Engineer: The target is DNA polymerase I from Eubacteriales, possibly a single domain: MKTLSIDIETYSDVPLQKTGVYRYVESPDFEILLFAYSVDNQPVQVIDLACGEQIPKEILLALEDECVIKWAFNATFERICLSRFLGYPTGEYLKPESWRCSMIWSATMGLPLSLEGVTNQKAL

The starting nanobody, numbered sequentially along its chain: DVQLVESGGGLVQPGGSLRLSCAASESISSLRIIAWYRQGPGEQRELVAVITYKGQSYYADSVKGRFTISRDNAKNMVYLLMSNLRPEDTAVYYCNRGENAPWGQGTQVTVSS

Predicted structure:
Amino acid sequence: MKTLSIDIETYSDVPLQKTGVYRYVESPDFEILLFAYSVDNQPVQVIDLACGEQIPKEILLALEDECVIKWAFNATFERICLSRFLGYPTGEYLKPESWRCSMIWSATMGLPLSLEGVTNQKAL
Amino acid sequence: DVQLVESGGGLVQPGGSLRLSCAASESISSLRIIAWYRQGPGEQRELVAVITYKGQSYYADSVKGRFTISRDNAKNMVYLLMSNLRPEDTAVYYCNRGENAPWGQGTQVTVSS
Repeated sequence: MKTLSIDIETYSDVPLQKTGVYRYVESPDFEILLFAYSVDNQPVQVIDLACGEQIPKEILLALEDECVIKWAFNATFERICLSRFLGYPTGEYLKPESWRCSMIWSATMGLPLSLEGVTNQKAL
Repeated sequence: DVQLVESGGGLVQPGGSLRLSCAASESISSLRIIAWYRQGPGEQRELVAVITYKGQSYYADSVKGRFTISRDNAKNMVYLLMSNLRPEDTAVYYCNRGENAPWGQGTQVTVSS
């Protein structure tokens, strides 16, 4: 695995635009609802976390693997959200060095942007 | 870098149980996601189990219901409890952070009647 393209749909009762991602993910109501991914530009897989589906173990390991390049529309958003999902303590996050932003990736995956995340994803 | 040392391997009969240990040289709180892998004779290395920082566990289909991964952050330890062992579970077992991190020596598990 050389690349992993990621897109997520989330929920939080904290407004992302007013508070930024770090406070957004600290809400007790924060959750990731959908996890979409593509390994090495292969067909997109969608994991419905809200319905109890699980991210594959190989994909979970790839999130910390610095040799795997992670692509996302707003990579800081995905990285910080996924750090909280994995249970990292407040102030500790997935290392940013292997994360990259791609506006094209989000548009090609076809996942609906969250109502709160649309403008922030485009701005970063 | 954190060094991981595997132990607890041995010879066991089919249907037996064994607990593997993975010791970290530093506080395991710097290790977020830990995995167990195995490599059987003439085989490629296989991902067996994964545990997240908060203790969520994930398994290969071949070991579901028989193996349990766990962690004790206070002791800097990750474990693999293997139950109902089969001859096909014979392998060198490794703990690691991912395939691109440095590998330890592993611990040999042999399941033989």

Analyst: All structures and outcomes here are computed predictions, so real binding may differ.

Engineer: How does I33E/A35Y/Y58F compare with the starting design?

Analyst: It is predicted to underperform badly. Originally, binder I33 and A35 rest against target L61, and binder Y58 against target Q54 and L60. The mutant cannot be placed reliably. Charge and bulk may disrupt this hydrophobic patch, but the edits can't be judged separately. The start remains the working design.

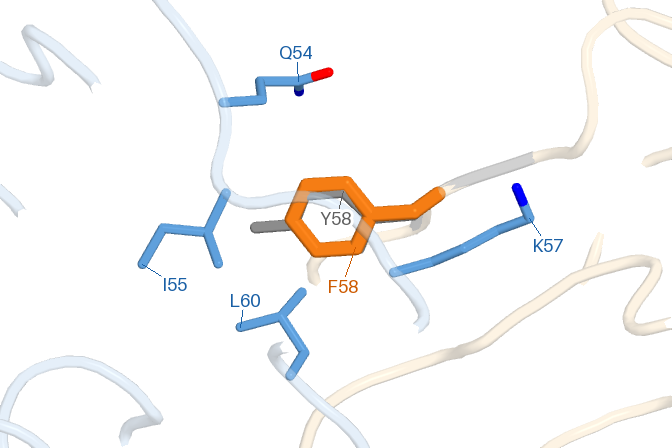
Y58F overlaid on the earlier pose near target Q54, K57 and L60, with the old side chain gray, the new orange and the target blue. The close-ups each come from a single predicted structure, whose polar contacts are dashed; the discussion ignores those that don't recur across predictions.

Engineer: Is T52A an upgrade?

Analyst: No, a large predicted downgrade. T52 in CDR2 only grazes target L86, yet alanine leaves no dependable pose. The position may need more bulk.

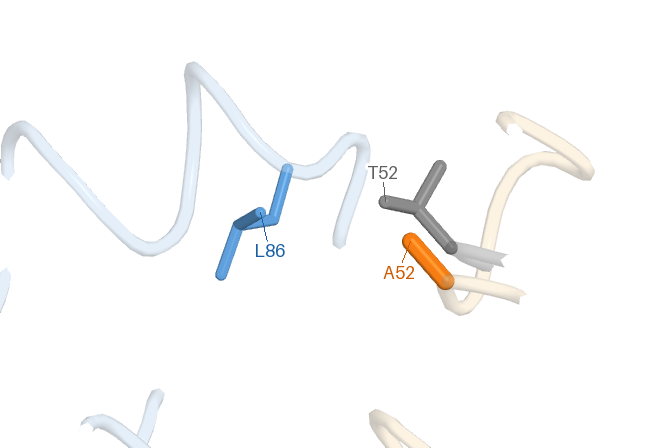
T52A beside target L86.

Engineer: What does S30G/L31S/G98N do to the interaction?

Analyst: It tightens the modelled interaction. CDR1 positions 30 and 31 make no lasting contact before or after, while N98 in CDR3 now meets target D65. That may contribute, though no edit is isolated. All three enter the working design.

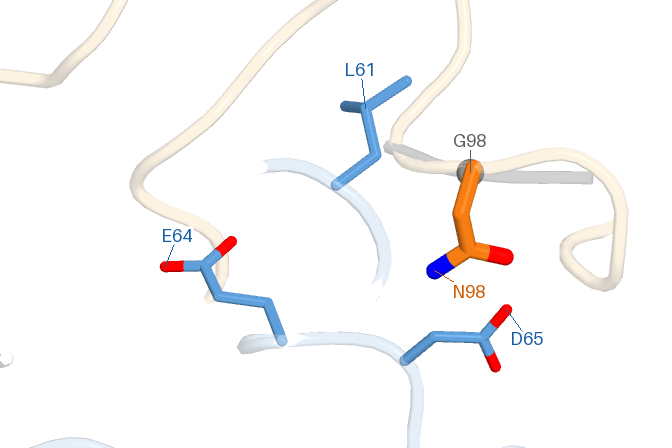
G98N near target L61, E64 and D65.

Engineer: Does binding get worse or better with I33V?

Analyst: Much worse, by prediction. Valine keeps isoleucine's contacts with target L61, E64 and L86, but binder K54 loses its hold on target F85 and L86. The shorter side chain may subtly change how the loops sit.

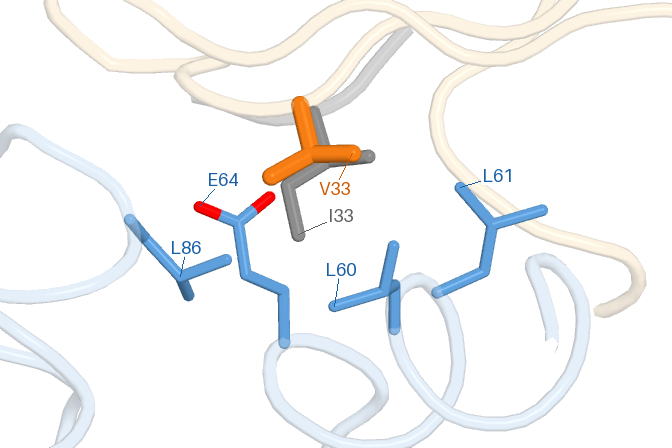
I33V among target L60, L61, E64 and L86.

Engineer: Rate R32Y: helps, hurts, or neutral?

Analyst: Helps greatly, as computed. In CDR1, arginine lies against target Y88 and forms a salt bridge with E92. Tyrosine contacts target Y88, P89 and E92, hydrogen-bonds to E92 and adds a backbone hydrogen bond to E64. Binder S29 and G30 also gain hydrogen bonds to target E92 and Y88 respectively, suggesting the ring settles the whole loop. The working design takes R32Y.

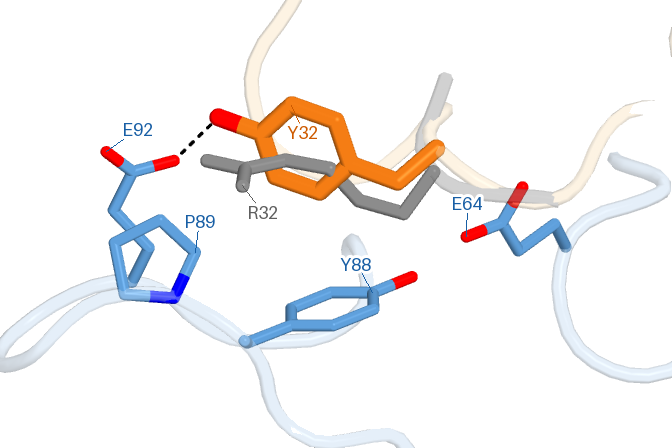
R32Y with target E64, Y88, P89 and E92.

Engineer: How does I33V compare with this new working design?

Analyst: It is expected to underperform. Valine lacks the contact isoleucine now makes with target L60. Binder Y53 gains a backbone hydrogen bond with target L86, but binder K54 stops touching that leucine. Isoleucine's extra reach seems useful.

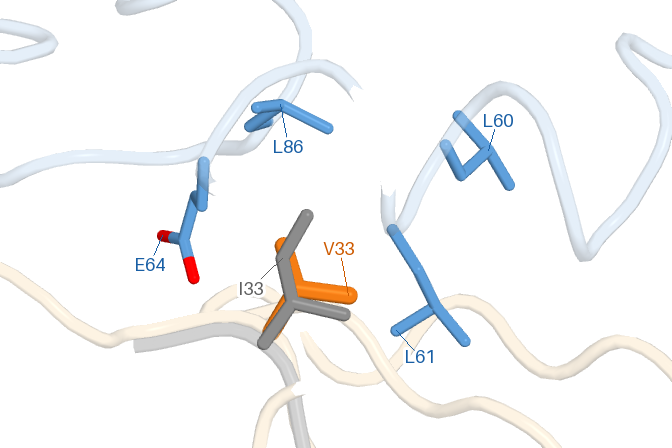
I33V beside target L60, L61, E64 and L86.

Engineer: Is S31I/Y32K/Y53L an upgrade?

Analyst: No, a steep predicted downgrade. Binder K32 forms a salt bridge with target E92, but neither it nor L53 reaches target P89 as the tyrosines do. Binder position 31 loses its faint contacts, and S29 and G30 their hydrogen bonds. The blame can't be divided.

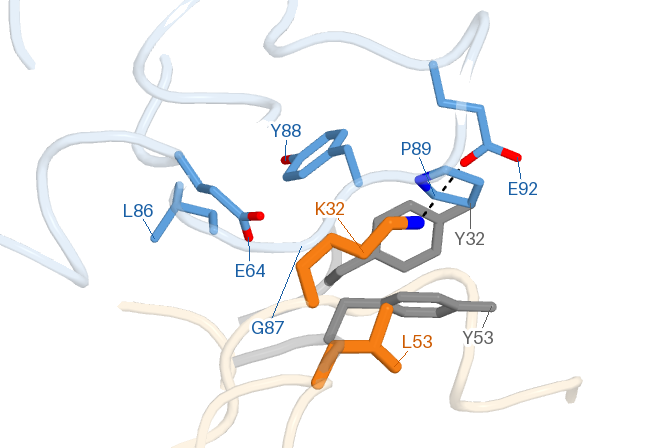
Y32K and Y53L near target E64, G87, Y88, P89 and E92.

Engineer: What does Y32H do to the interaction?

Analyst: It sharply loosens the predicted interaction. Histidine keeps the hydrogen bonds to target E64 and E92 but lies only against Y88, and binder S29 and G30 lose their bonds. The smaller ring apparently supports the loop less well.

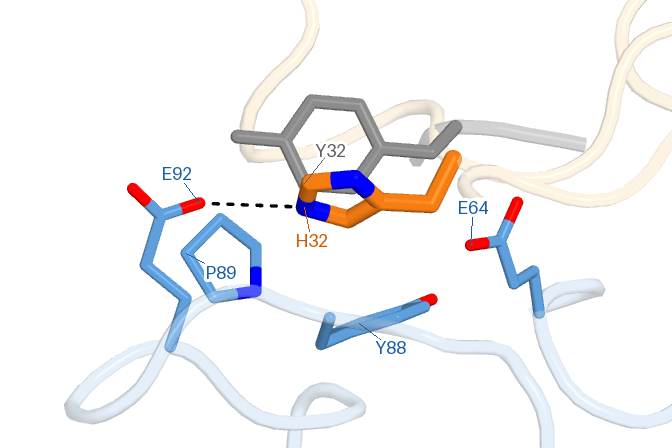
Y32H with target E64, Y88, P89 and E92.

Engineer: Is binding worse or better with N100Y?

Analyst: Far worse, as modelled. N100 in CDR3 nestles against target D65 and C67 and hydrogen-bonds to D65. Tyrosine merely brushes target M1 and D65, perhaps being too large for the spot.

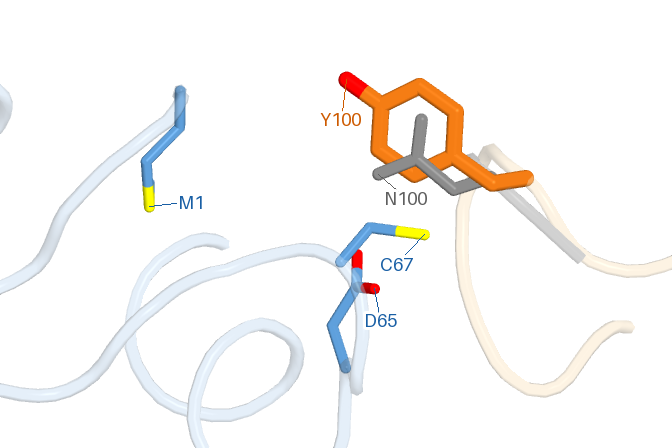
N100Y near target M1, D65 and C67.

Engineer: Does T52S help, hurt, or neither?

Analyst: It is predicted to hurt badly. Threonine now rests on target L86, and serine, lacking its methyl group, loses that contact. The binder shifts, and its G30 loses the bond to target Y88. Nonpolar bulk seems to matter here.

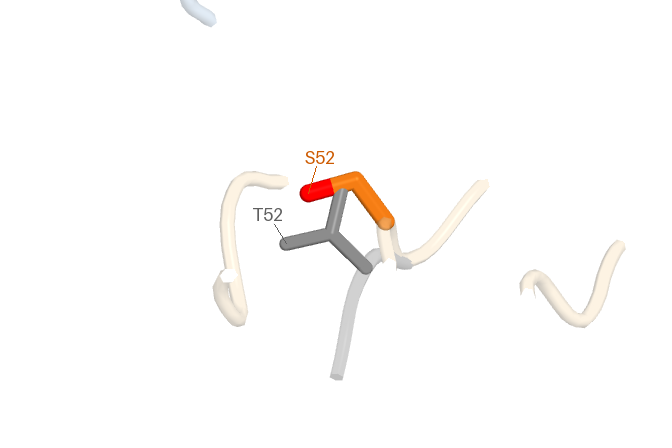
T52S, with the old binder overlaid on the new pose.

Engineer: Evaluate S31I against the working design.

Analyst: It is expected to fall far short. Serine skims target E64, Y88 and K95, whereas isoleucine finds no stable contact. Binder S29, G30 and Y32 each lose a hydrogen bond, so the branched side chain may distort CDR1.

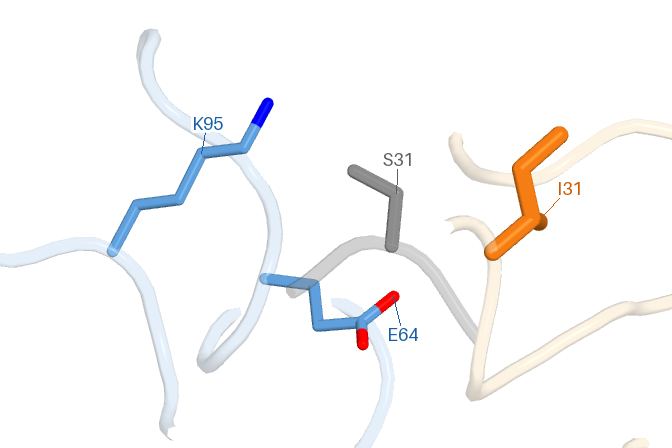
S31I near target E64 and K95.

Engineer: Is G30S/Y32K/I33V an upgrade?

Analyst: No, a major computed downgrade. Binder position 30 loses its bond to target Y88, position 32 loses target P89, and position 33 loses target L60 and L61. Lysine's salt bridge to target E92 apparently cannot offset the combined losses.

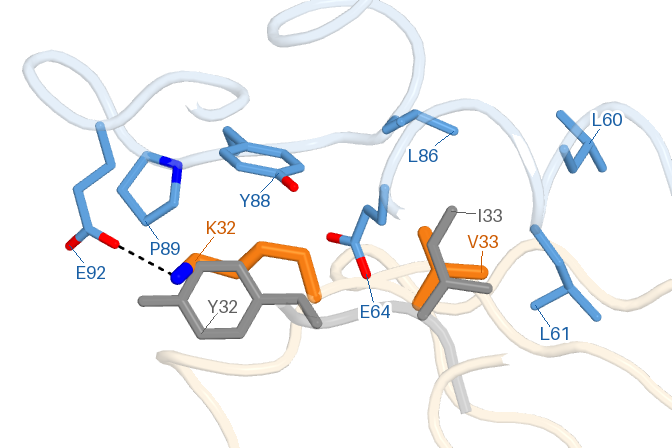
Y32K and I33V among target L60, L61, E64, Y88, P89 and E92.

Engineer: What does G30N/V50W/N100R do to the interaction?

Analyst: It greatly loosens the modelled interaction, leaving no credible pose. In the working design, G30 bonds to target Y88, V50 in CDR2 touches target K57 and L61, and N100 bonds to target D65. Every replacement is larger, so crowding is plausible.

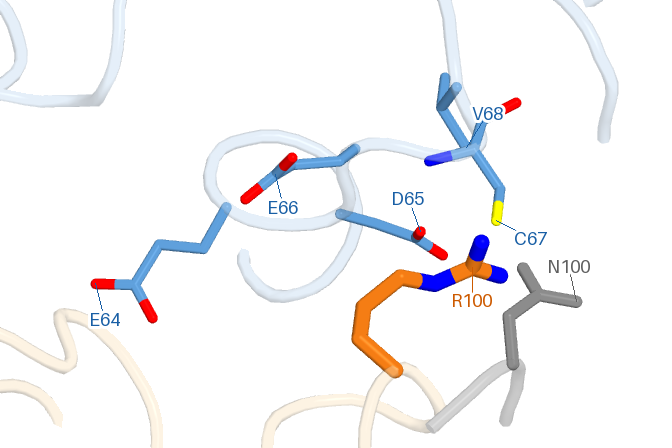
N100R overlaid on the earlier pose near target E64, D65 and C67.

Engineer: Does binding get worse or better with V50Q/Y58E/N98K?

Analyst: Much worse, by prediction. Binder V50 and Y58 normally cover target Q54, K57, L60 and L61, and binder N98 meets target D65. Polar replacements may suit those leucines poorly, but the mutant's placement is too uncertain to tell.

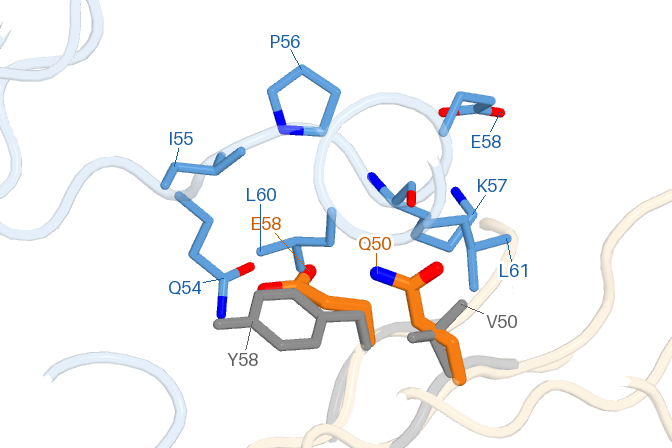
V50Q and Y58E overlaid on the earlier pose near target Q54, K57, L60 and L61.

Engineer: Rate I33L/S57P/N98E.

Analyst: It hurts heavily in the prediction, and no trustworthy pose emerges. Leucine reshapes the side chain facing the target's leucines, proline constrains CDR2 where serine grazes target Q54, and glutamate brings a like charge toward target D65. Any could be responsible.

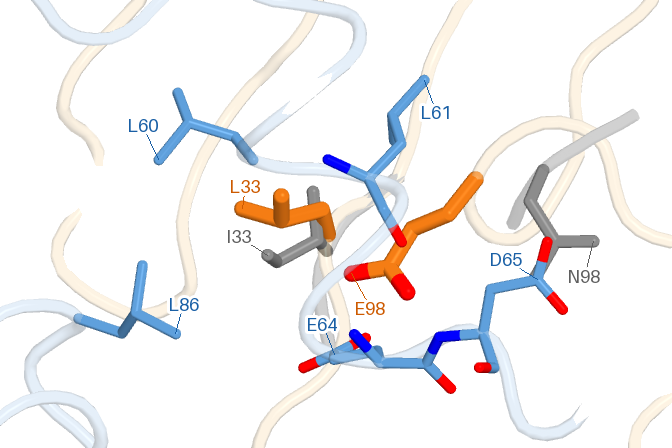
I33L and N98E overlaid on the earlier pose near target L61, E64, D65 and L86.

Engineer: How does G30S alone compare with the working design?

Analyst: It is predicted to underperform by a wide margin. Glycine's backbone hydrogen bond to target Y88 gives way to a faint touch on target K95, and binder S29 loses target E92. The loop may need glycine's backbone freedom.

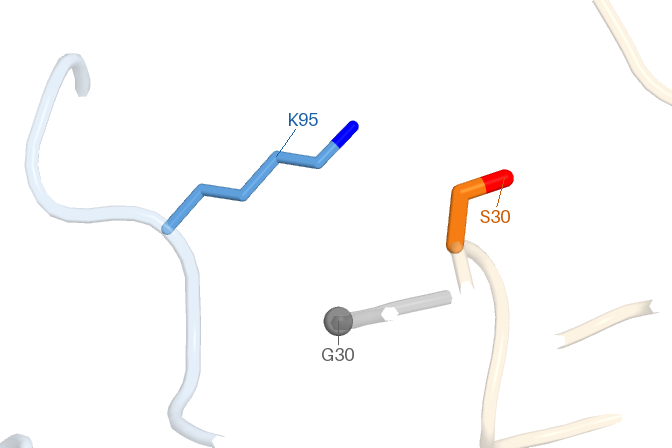
G30S near target K95, with the old binder overlaid on the new pose.

Engineer: Is R97D an upgrade?

Analyst: No, a severe predicted downgrade, with no reliable placement. R97 in CDR3 hardly reaches target L61, so its contacts don't explain this.

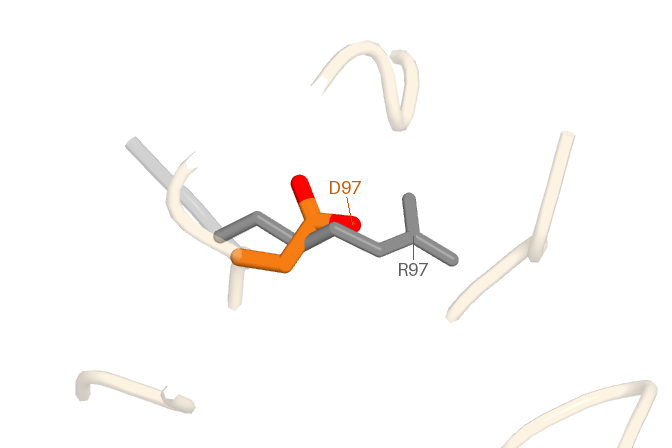
R97D overlaid on the earlier pose.

Engineer: What does T52L do to the interaction?

Analyst: It tightens the predicted interaction. Leucine rests on target L86 as threonine does, perhaps with a better hydrophobic fit, consistent with the setbacks from alanine and serine. The gain comes despite binder K54 losing target F85 and L86 and approaching the target's positively charged R84. T52L joins the working design.

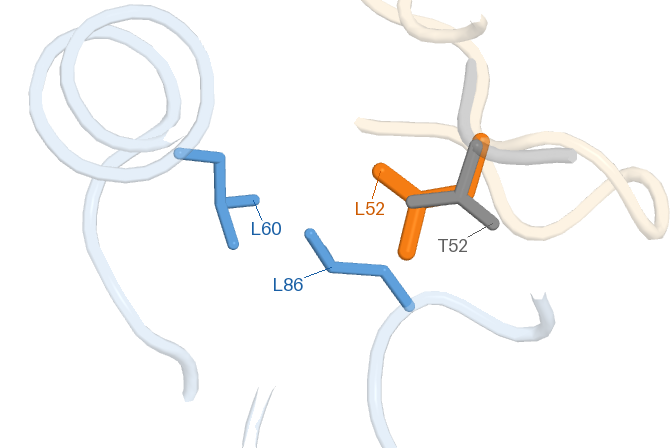
T52L beside target L60 and L86.

Engineer: Is binding worse or better with Y32L?

Analyst: Far worse, as computed. Leucine keeps only the backbone hydrogen bond to target E64, giving up Y88, P89 and E92, and binder S29 and G30 lose their bonds. Hydrophobicity alone seems insufficient here.

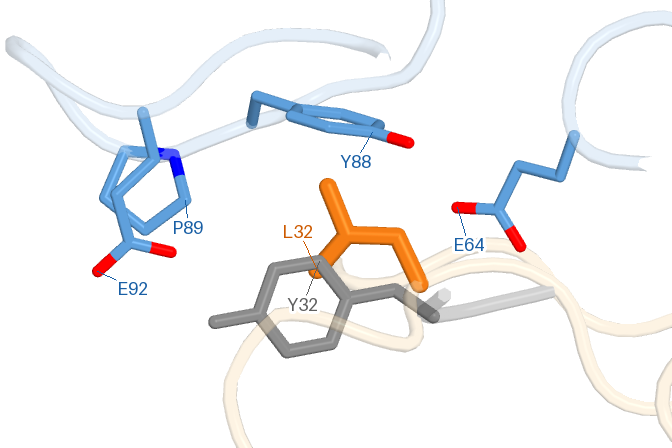
Y32L with target E64, Y88, P89 and E92.

Engineer: Which design is best overall?

Analyst: S30G/L31S/R32Y/T52L/G98N, predicted to be far better than the start, with a confidently modelled interface: DVQLVESGGGLVQPGGSLRLSCAASESISGSYIIAWYRQGPGEQRELVAVILYKGQSYYADSVKGRFTISRDNAKNMVYLLMSNLRPEDTAVYYCNRNENAPWGQGTQVTVSS

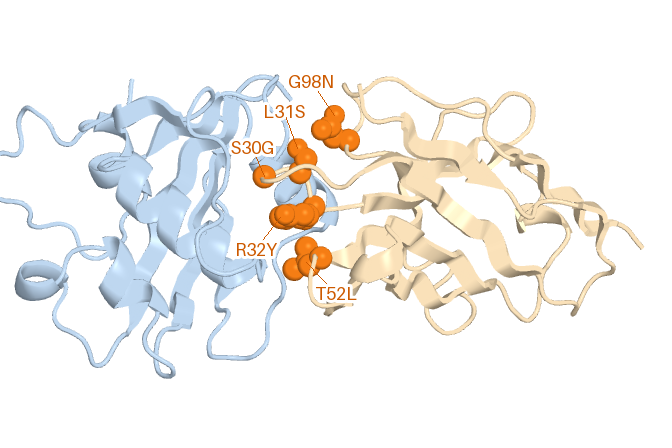
The final complex, with the target pale blue, the binder pale orange and side chains that differ from the start as orange spheres.

Engineer: What does this target want from a binder?

Analyst: The predictions favor nonpolar cover for target L60, L61 and L86, supplied by binder I33, A35, framework L47, V50, L52 and Y58. They favor tyrosine at binder position 32, offering a ring to target Y88 and P89 and a hydrogen bond to E92, with small G30 and S31 alongside. At target D65 they favor the binder's compact, polar N100, while N98 is supported only as part of a combined edit.

They argue against shortening binder residues 33 or 52, enlarging 30, 31 or 100, swapping Y32 for histidine, leucine or arginine, and reversing the charge at 97.